# Editing a minibinder against a bacterial DUF72 protein

The target was a bacterial DUF72 domain-containing protein.

Target sequence: MDNLYLGTCSWKYPSWGGLVYSSREPVNYLAEYARQYSTVEVDQWFWSLGKTGAALPRQEIVAEYDQSTPPGFRFSVKCPNALTLTHHHARKGEPLRPNERFLDQDFFMRFLESLAVLVPKIGLFIFQFEYLNKDKMPSRNQFMDRLGAFLSSLPGDMPYAVEIRNPRWMDGPWFKLLQGQGAAPVLLQGYWMDDIAATMDRYQAILDDTVCLRLHGEDREGMEEQTGSDWSSIIRPKDDELLCIAGAVTKLAGAGRKAFINVNNHYEGCAPLTIQKLRRLFNEL

Starting minibinder, 64 residues: VNFAKILKGFGGSKQYDKYIKQLENAKNEEEEKKIIKEFLKKLAEKAKTDLEYQDFKFYIEDLL

Here is the predicted structure of the unmutated complex.
């Protein structure tokens, strides 16, 4: 399927030796990954608002990612949360301090410039927001107006995507805003978010031409404890859920839409094996 | 609002089992809110060191 990109959240897991890599310690994890997968989600640059301010990608790392992947490979890049945090993290007893880089065009342009050599391989720039309560964002309409202005200020030929963690905000007006901006909705399967197959079906007519699905699961800590960070087998199968997701994606692809599906190890215990399930499901539909 | 379903969906259902069972057996909205307020106290400790639990806490607070 030319419009379907199946990949994982990150790629460097020694327990995938014999599954994705030939050994547990390959010379180049990404190069071996890219022989089997057409996309990956890069979370490395997300946690950027630290004690000393925002950090940008290092040029040698960006060059390494480009050199390790073929021309058709696509990265889903989580943008720095310096762009998406409304406030700096507060310590107990401290007032919330506004983040001066929140939805800042100039900072995004610096991030984009730092990725210049990789840009032809970027399939999505993901802006991921935290849950926004009234202390962080007075209203949904204020958020949507601010986001719309931000996206309109960016270069029009880049593939933007947006993930929010307020499930009550994900309705017709939300999807129409993103469609009008040419930005892909990111739908998260997990946490307190609504079922993504039902969401795709309900809003099918007003989704952007590209959608991004993140299969994350509900219990990160429980999965870490149960697996001990060994991500080589399915621990919590979700076959019925995967069937529904594959059916919804097939309908979107039949209408000419592009889909990125990023699978986290926490979803079933082994993202590569989940992708094998999805590949079988898509071949049968 | 189905708080029992929400708690099952995030953060390790086994560690929350007593609250989930209490919520499933709650007789009215007042009993449910009392249970959720106790749950929020437990969640507040985790939220001090984990931003995803902090977001979950804010989400639950907004549903009350």
């Amino acid at each position: 399927m030319d419009n379907l990109y199946l990949g994982t959240c990150s790629w460097k897991y020694p327990s995938w030796g014999g599954l994705v890599y030939s050994s547990r310690e390959p010379v180049n994890y990404l190069a071996e990954y890219a022989r089997q997968y057409s996309t990956v989600e890069v979370d490395q640059w997300f946690w950027s608002l630290g004690k000393t301010g925002a950090a940008l990608p290092r040029q040698e790392i960006v060059a390494e990612y480009d050199q390790s992947t073929p021309p058709g490979f696509r990265f889903s890049v989580k943008c720095p949360n310096a762009l998406t945090l409304t406030h700096h993290h507060a310590r107990k007893g401290e007032p919330l301090r506004p983040n001066e880089r929140f939805l800042d065009q100039d900072f995004f342009m610096r991030f984009l410039e730092s990725l210049a050599v990789l840009v032809p391989k970027i399939g999505l720039f993901i802006f991921q927001f935290e849950y926004l309560n009234k202390d962080k964002m007075p209203s949904r309409n204020q958020f949507m107006d601010r986001l719309g202005a931000f996206l309109s200020s960016l270069p029009g030929d880049m593939p933007y995507a947006v993930e929010i963690r307020n499930p009550r905000w994900m309705d017709g007006p939300w999807f129409k805003l993103l469609q009008g901006q040419g930005a892909a909705p990111v739908l998260l399967q997990g946490y307190w978010m609504d079922d993504i197959a039902a969401t795709m079906d309900r809003y099918q007519a007003i989704l952007d031409d590209t959608v991004c699905l993140r299969l994350h699961g509900e219990d990160r800590e429980g999965m870490e404890e149960q697996t001990g960070s060994d991500w080589s087998s399915i621990i919590r199968p979700k076959d019925d859920e995967l069937l529904c997701i594959a059916g919804a994606v097939t309908k979107l692809a039949g209408a000419g839409r592009k889909a990125f599906i990023n699978v986290n190890n926490h979803y079933e215990g082994c993202a590569p094996l989940t992708i094998q399930k999805l590949r079988r499901l898509f071949n049968e539909l | 609002v189905n708080f029992a379903k929400i708690l099952k969906g995030f953060g390790g259902s086994k560690q929350y089992d007593k609250y989930i069972k209490q919520l499933e057996n709650a007789k009215n909205e007042e009993e449910e809110k009392k249970i959720i307020k106790e749950f929020l106290k437990k969640l507040a400790e985790k939220a001090k060191t984990d931003l995803e639990y902090q977001d979950f806490k804010f989400y639950i607070e907004d549903l009350l």

The site lay mostly on target loops. It combined aromatic residues (W47, H89, Y131, Y191, W192) with charged ones (R91, E130, K136, R220, E221). All structures and binding effects below were computed, and it would take experiments to confirm them. Each mutant was compared with its parent, the best design up to that point.

## K8W

K8W, in binder helix 1, was expected to hurt badly. The lysine had only grazed target E218, and with tryptophan the binder could not be placed reliably on the target. So faint a contact did not explain so large a loss, and K8 stayed.

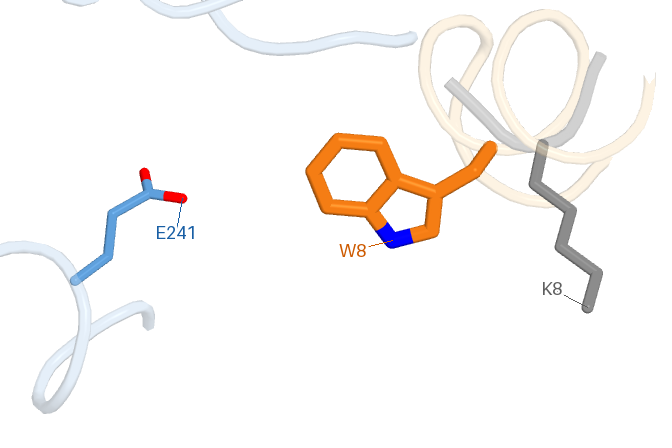
K8W laid onto the parent's pose, with the old side chain in gray, the new one in orange and target E241 in blue. Throughout, dashed lines are the polar contacts of just the one model drawn; only those that persist from model to model count as bonds in the text.

## K48D and L51R

Together, K48D and L51R were expected to enhance affinity. In binder helix 3, K48 had lacked a steady partner. D48 lay against target R91 and formed a salt bridge with it, hydrogen-bonded to the backbone of target K92, and used its own backbone to bond with target H89.

In helix 4, L51 had rested on target W47 and H89. Arginine kept both contacts and reached further, to target L85, the H87 backbone and a salt bridge with E130, although it also approached the positive K136. Its long stem can pack much as leucine does while its tip makes polar bonds. Binder Q54 also gained contacts with target H89 and A90.

Both new charges found an opposite charge, a plausible reason for the gain, though their shares could not be separated. Both edits were carried forward.

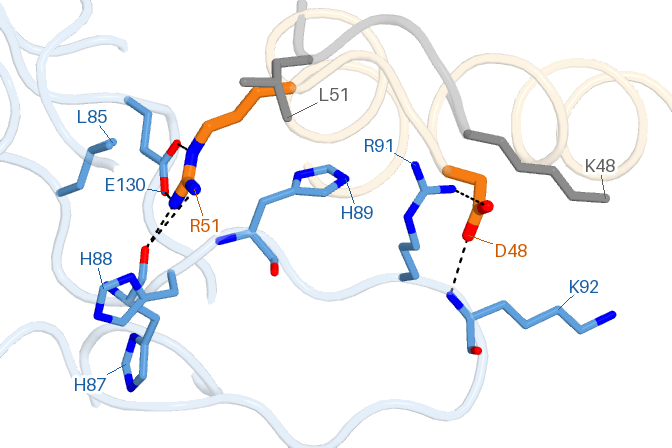
K48D and L51R with target L85, H87, H89, R91, K92 and E130.

## Y53F

Y53F, in helix 4, left predicted affinity about the same. Removing the hydroxyl cost a hydrogen bond to target E221, while the ring still leaned on that residue. The bond apparently added little, and the parent was kept.

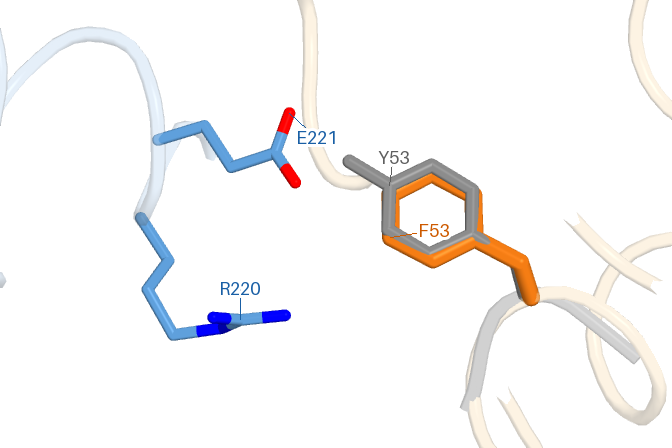
Y53F beside target R220 and E221.

## D55S

The helix 4 edit D55S was expected to help. Aspartate had touched target E130, Y131 and W192, bonded to the Y131 backbone and paired with K136, but it also held a negative charge close to E130. Serine kept only the contact with W192.

Relief of that repulsion, or a lower cost of stripping water from a neutral side chain, may have outweighed the lost bonds. S55 joined D48 and R51 in the parent.

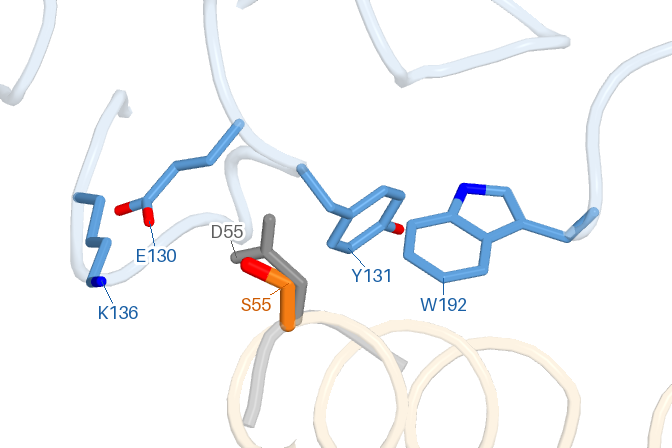
D55S among target E130, Y131, K136 and W192.

## N25K and E32Q

No real change was expected from N25K with E32Q. These positions, in binder helices 2 and 3, had no lasting contact with the target before or after, which probably explained the tolerance. Neither edit was kept.

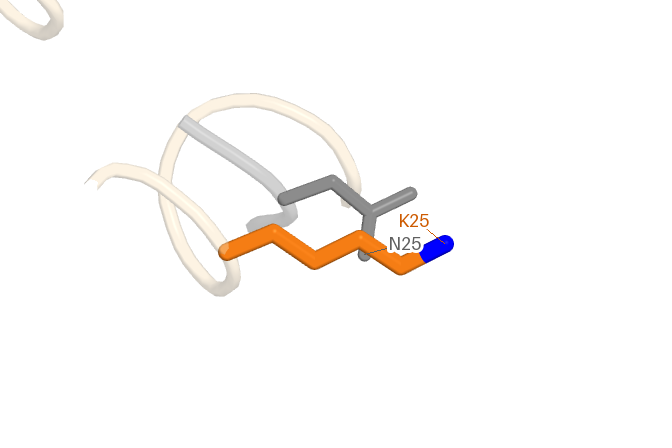
N25K, with no target residue near enough to draw.

## T49V

T49V, in helix 3, was predicted to be neutral and was not adopted. Threonine had brushed target H89 and R91, and the similarly sized valine brushed only H89. The hydroxyl seemed to have no important job.

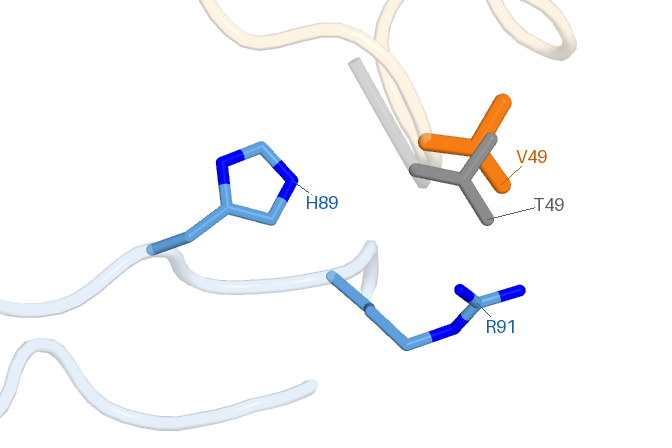
T49V near target H89 and R91.

## R51E

Reversing the charge with R51E was expected to reduce affinity. Glutamate lay against target W47 and H89 but lost the L85 contact, the bond to the H87 backbone and the salt bridge with E130. A shorter, negative side chain was probably a poor match for a spot where that target glutamate offered a partner to a positive tip. R51 stayed.

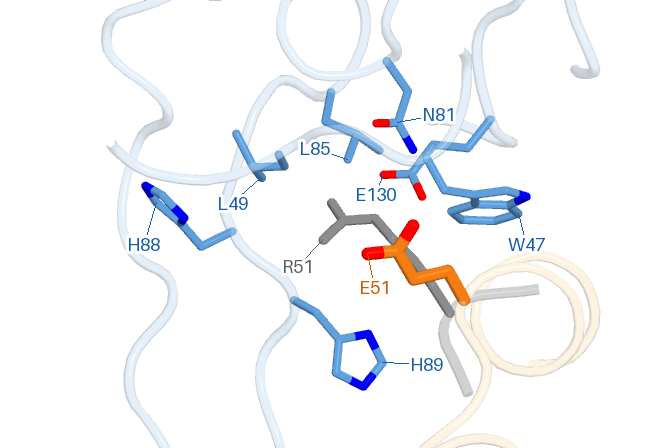
R51E with target residues including W47, L85, H89 and E130.

## Y16F

Y16F was expected neither to help nor to hurt. Neither ring engaged the target steadily from binder helix 2. The salt bridge between binder K46 and target E221 disappeared at no evident cost, and the parent was retained.

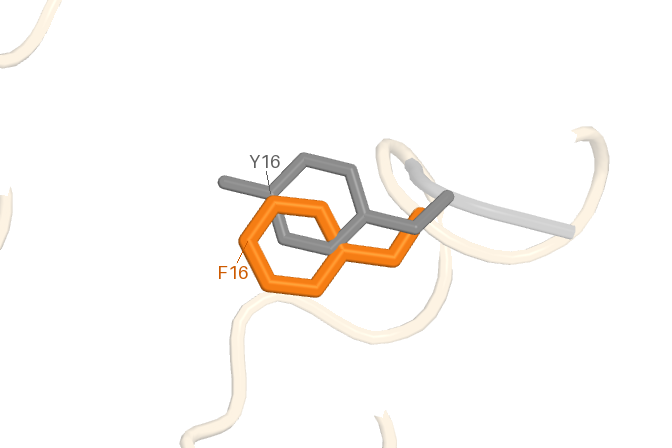
Y16F, with no target residue within drawing range.

## Y53N

Predicted binding held level with Y53N. Asparagine gave up the hydrogen bond to target E221 and found no steady replacement. Taken with Y53F, this suggested that neither the hydroxyl nor the ring was essential, though tyrosine remained in the parent.

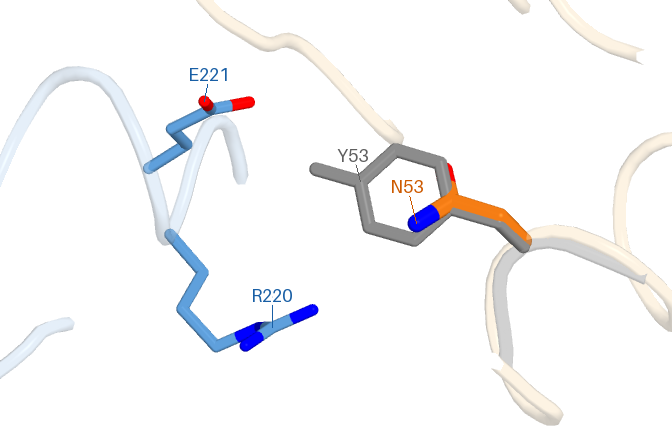
Y53N beside target R220 and E221.

## F56V

Shrinking a helix 4 residue with F56V was expected to hurt. Both side chains touched target W192, but neighboring binder S55 lost its contact with that tryptophan. Valine offers less surface to an indole ring and is less comfortable in a helix, and either could have contributed. F56 was kept.

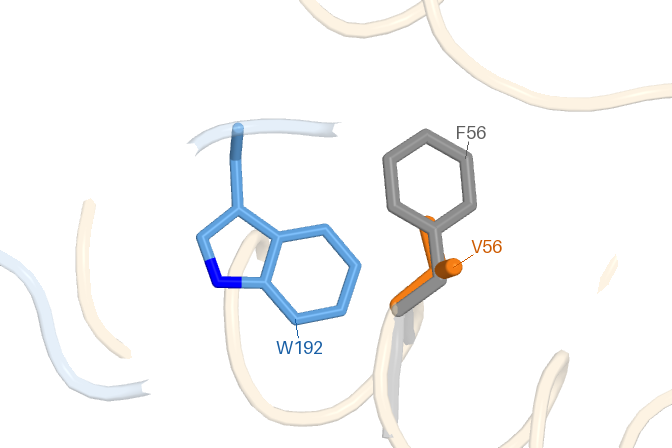
F56V against target W192.

## D48E

D48E made little difference to expected affinity. Glutamate reproduced the aspartate's contacts with target H89, R91 and K92, including the salt bridge. The position evidently had room for either acid, and D48 stayed.

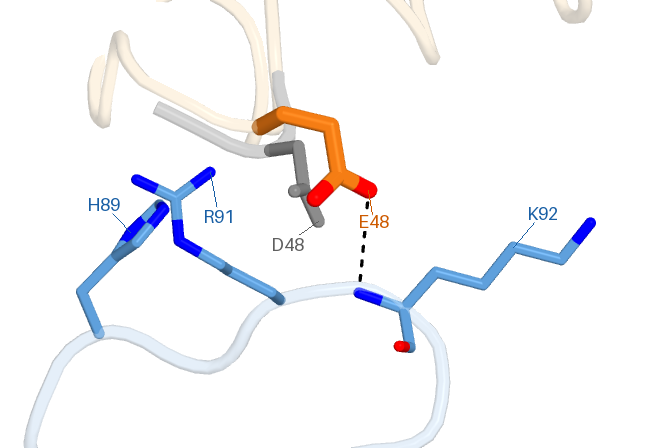
D48E with target H89, R91 and K92.

## L43I and T49V

Pairing L43I with T49V in helix 3 was also predicted to be neutral. Binder position 43 had no stable target contact with either side chain, and position 49 still only skimmed target H89 and R91. The parent went on unchanged.

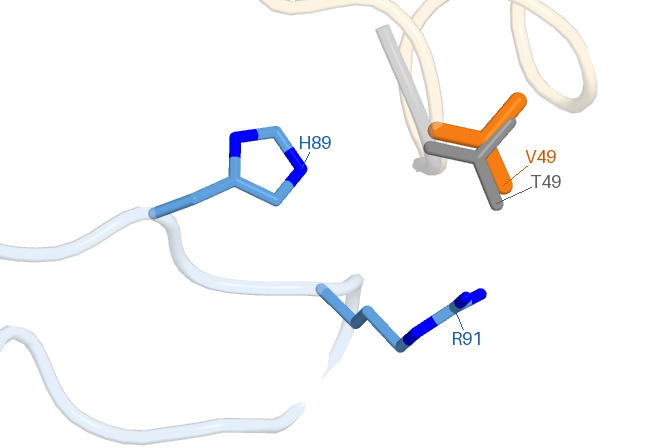
T49V in the double mutant, near target H89 and R91.

## F10A and A47Y

The mutant carrying F10A and A47Y was expected to reduce affinity sharply. From a binder loop, F10 had nestled against target Y191 and W192 and shared a backbone hydrogen bond with E218. Alanine hardly reached any of the three. In helix 3, binder A47 had grazed target H89, whereas Y47 packed and hydrogen-bonded with target E221, and binder Y53 lost its own bond to that glutamate.

Loss of the aromatic packing was a likely cause, but the bulky new tyrosine could also have been responsible. Both edits were dropped.

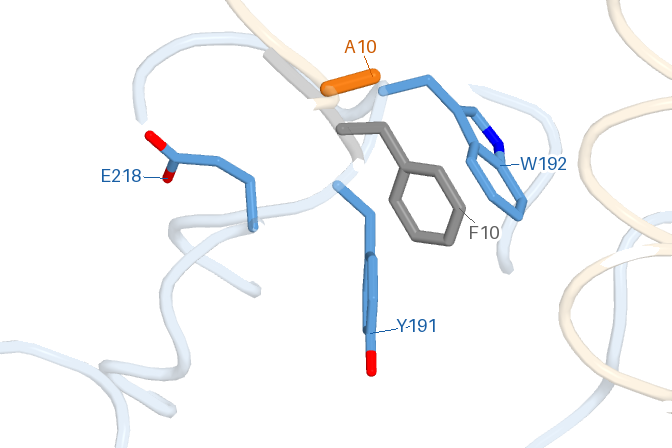
F10A with target Y191, W192 and E218, the parent binder laid onto the mutant's pose.

## D50S

Affinity was expected to stay much the same with D50S, in the loop before helix 4. Either residue made only glancing contact with target H89. The salt bridge from binder D48 to target R91 also vanished, hinting that this pair was not essential by itself. The edit was not kept.

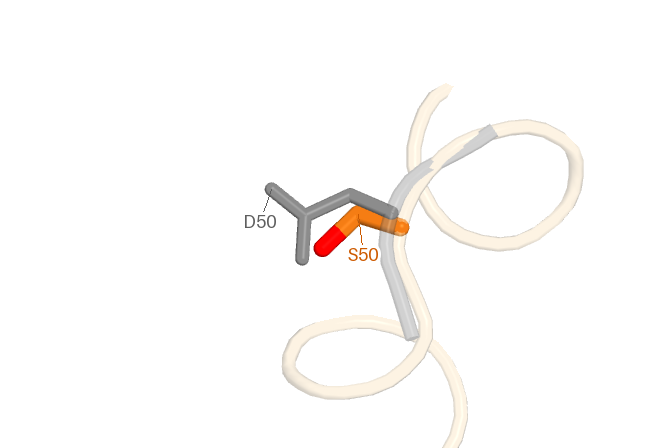
D50S, with no target residue close enough to show.

## G11H

The loop edit G11H had no appreciable predicted effect. A light touch on target E221 gave way to an equally light one on D219, so the added ring seemed to be accommodated without gaining a useful partner. Glycine stayed.

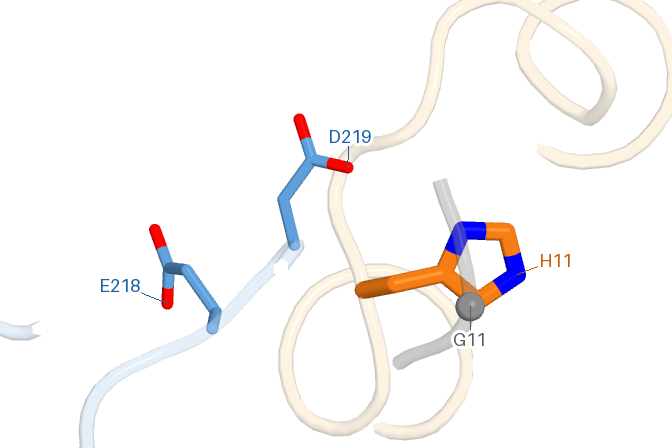
G11H near target E218 and D219.

## D48G and R51D

Combining D48G with R51D was expected to hurt severely. Glycine lost the contacts with target H89, R91 and K92. D51 still met target W47 but no longer reached L85, H87 or E130, and binder Q54 let go of target H89 and A90.

The loss exceeded that of R51E, plausibly because the binder's hold on this whole target loop gave way. The shorter acid and the glycine could each have contributed, and neither was kept.

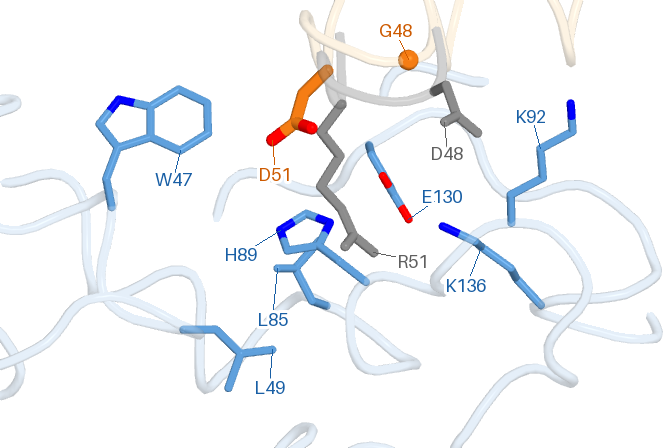
D48G and R51D with target residues including W47, L85, H89, K92 and E130.

## R51L and E52M

R51L with E52M, both in helix 4, was expected to reduce affinity. Leucine covered target W47, L85 and H89 but could not bond to H87 or E130. Binder E52 had touched target W47, hydrogen-bonded to Y191 and paired with R220, whereas methionine simply lay against target Y191 and W192. Hydrophobic contact apparently did not replace the polar bonds, although the cost of each edit was unresolved. The parent was retained.

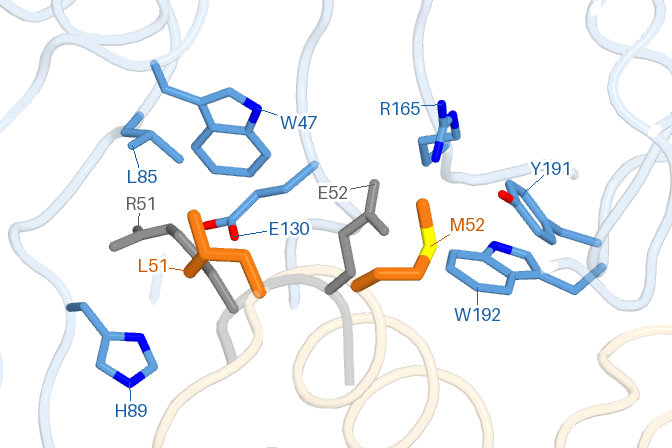
R51L and E52M with target residues including W47, L85, E130, Y191 and W192.

## The resulting design: K48D, L51R and D55S

The best design carried K48D, L51R and D55S. It was predicted to bind far better than the start, with a confidently modelled interface.

Final sequence: VNFAKILKGFGGSKQYDKYIKQLENAKNEEEEKKIIKEFLKKLAEKADTDREYQSFKFYIEDLL

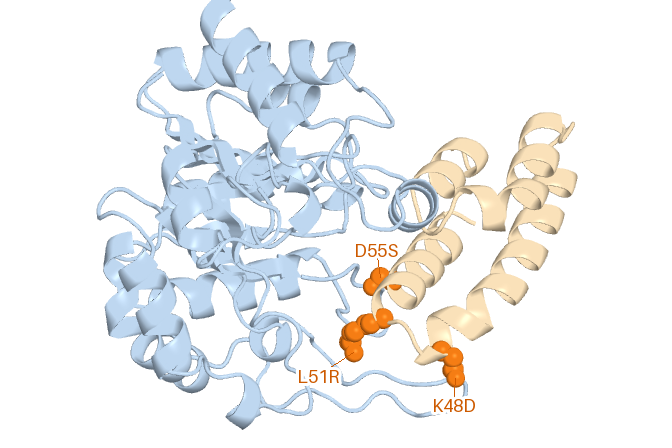
The final complex, with the target in pale blue, the binder in pale orange and the side chains changed by K48D, L51R and D55S as orange spheres.

## What this target wants from a binder

The predictions favored an interface built on binder helix 4. Position 51 did best with arginine, which could pack beside target W47 and L85 while reaching H87 and E130. Position 55 preferred a small, neutral serine to aspartate, and position 56 preferred phenylalanine to valine against target W192.

Evidence from paired edits, and so less certain, supported an acid at binder position 48 facing target R91, glutamate at 52 facing target Y191 and R220, and an aromatic ring at 10 against target Y191 and W192. Binder F58, Y59 and D62 surrounded target Y131 but were never edited, while position 53 and several peripheral positions tolerated changes without benefit.

The predictions argued against tryptophan at binder position 8, acids at 51 or 55, making 51 and 52 both hydrophobic, and trimming the aromatic side chains that met target W192.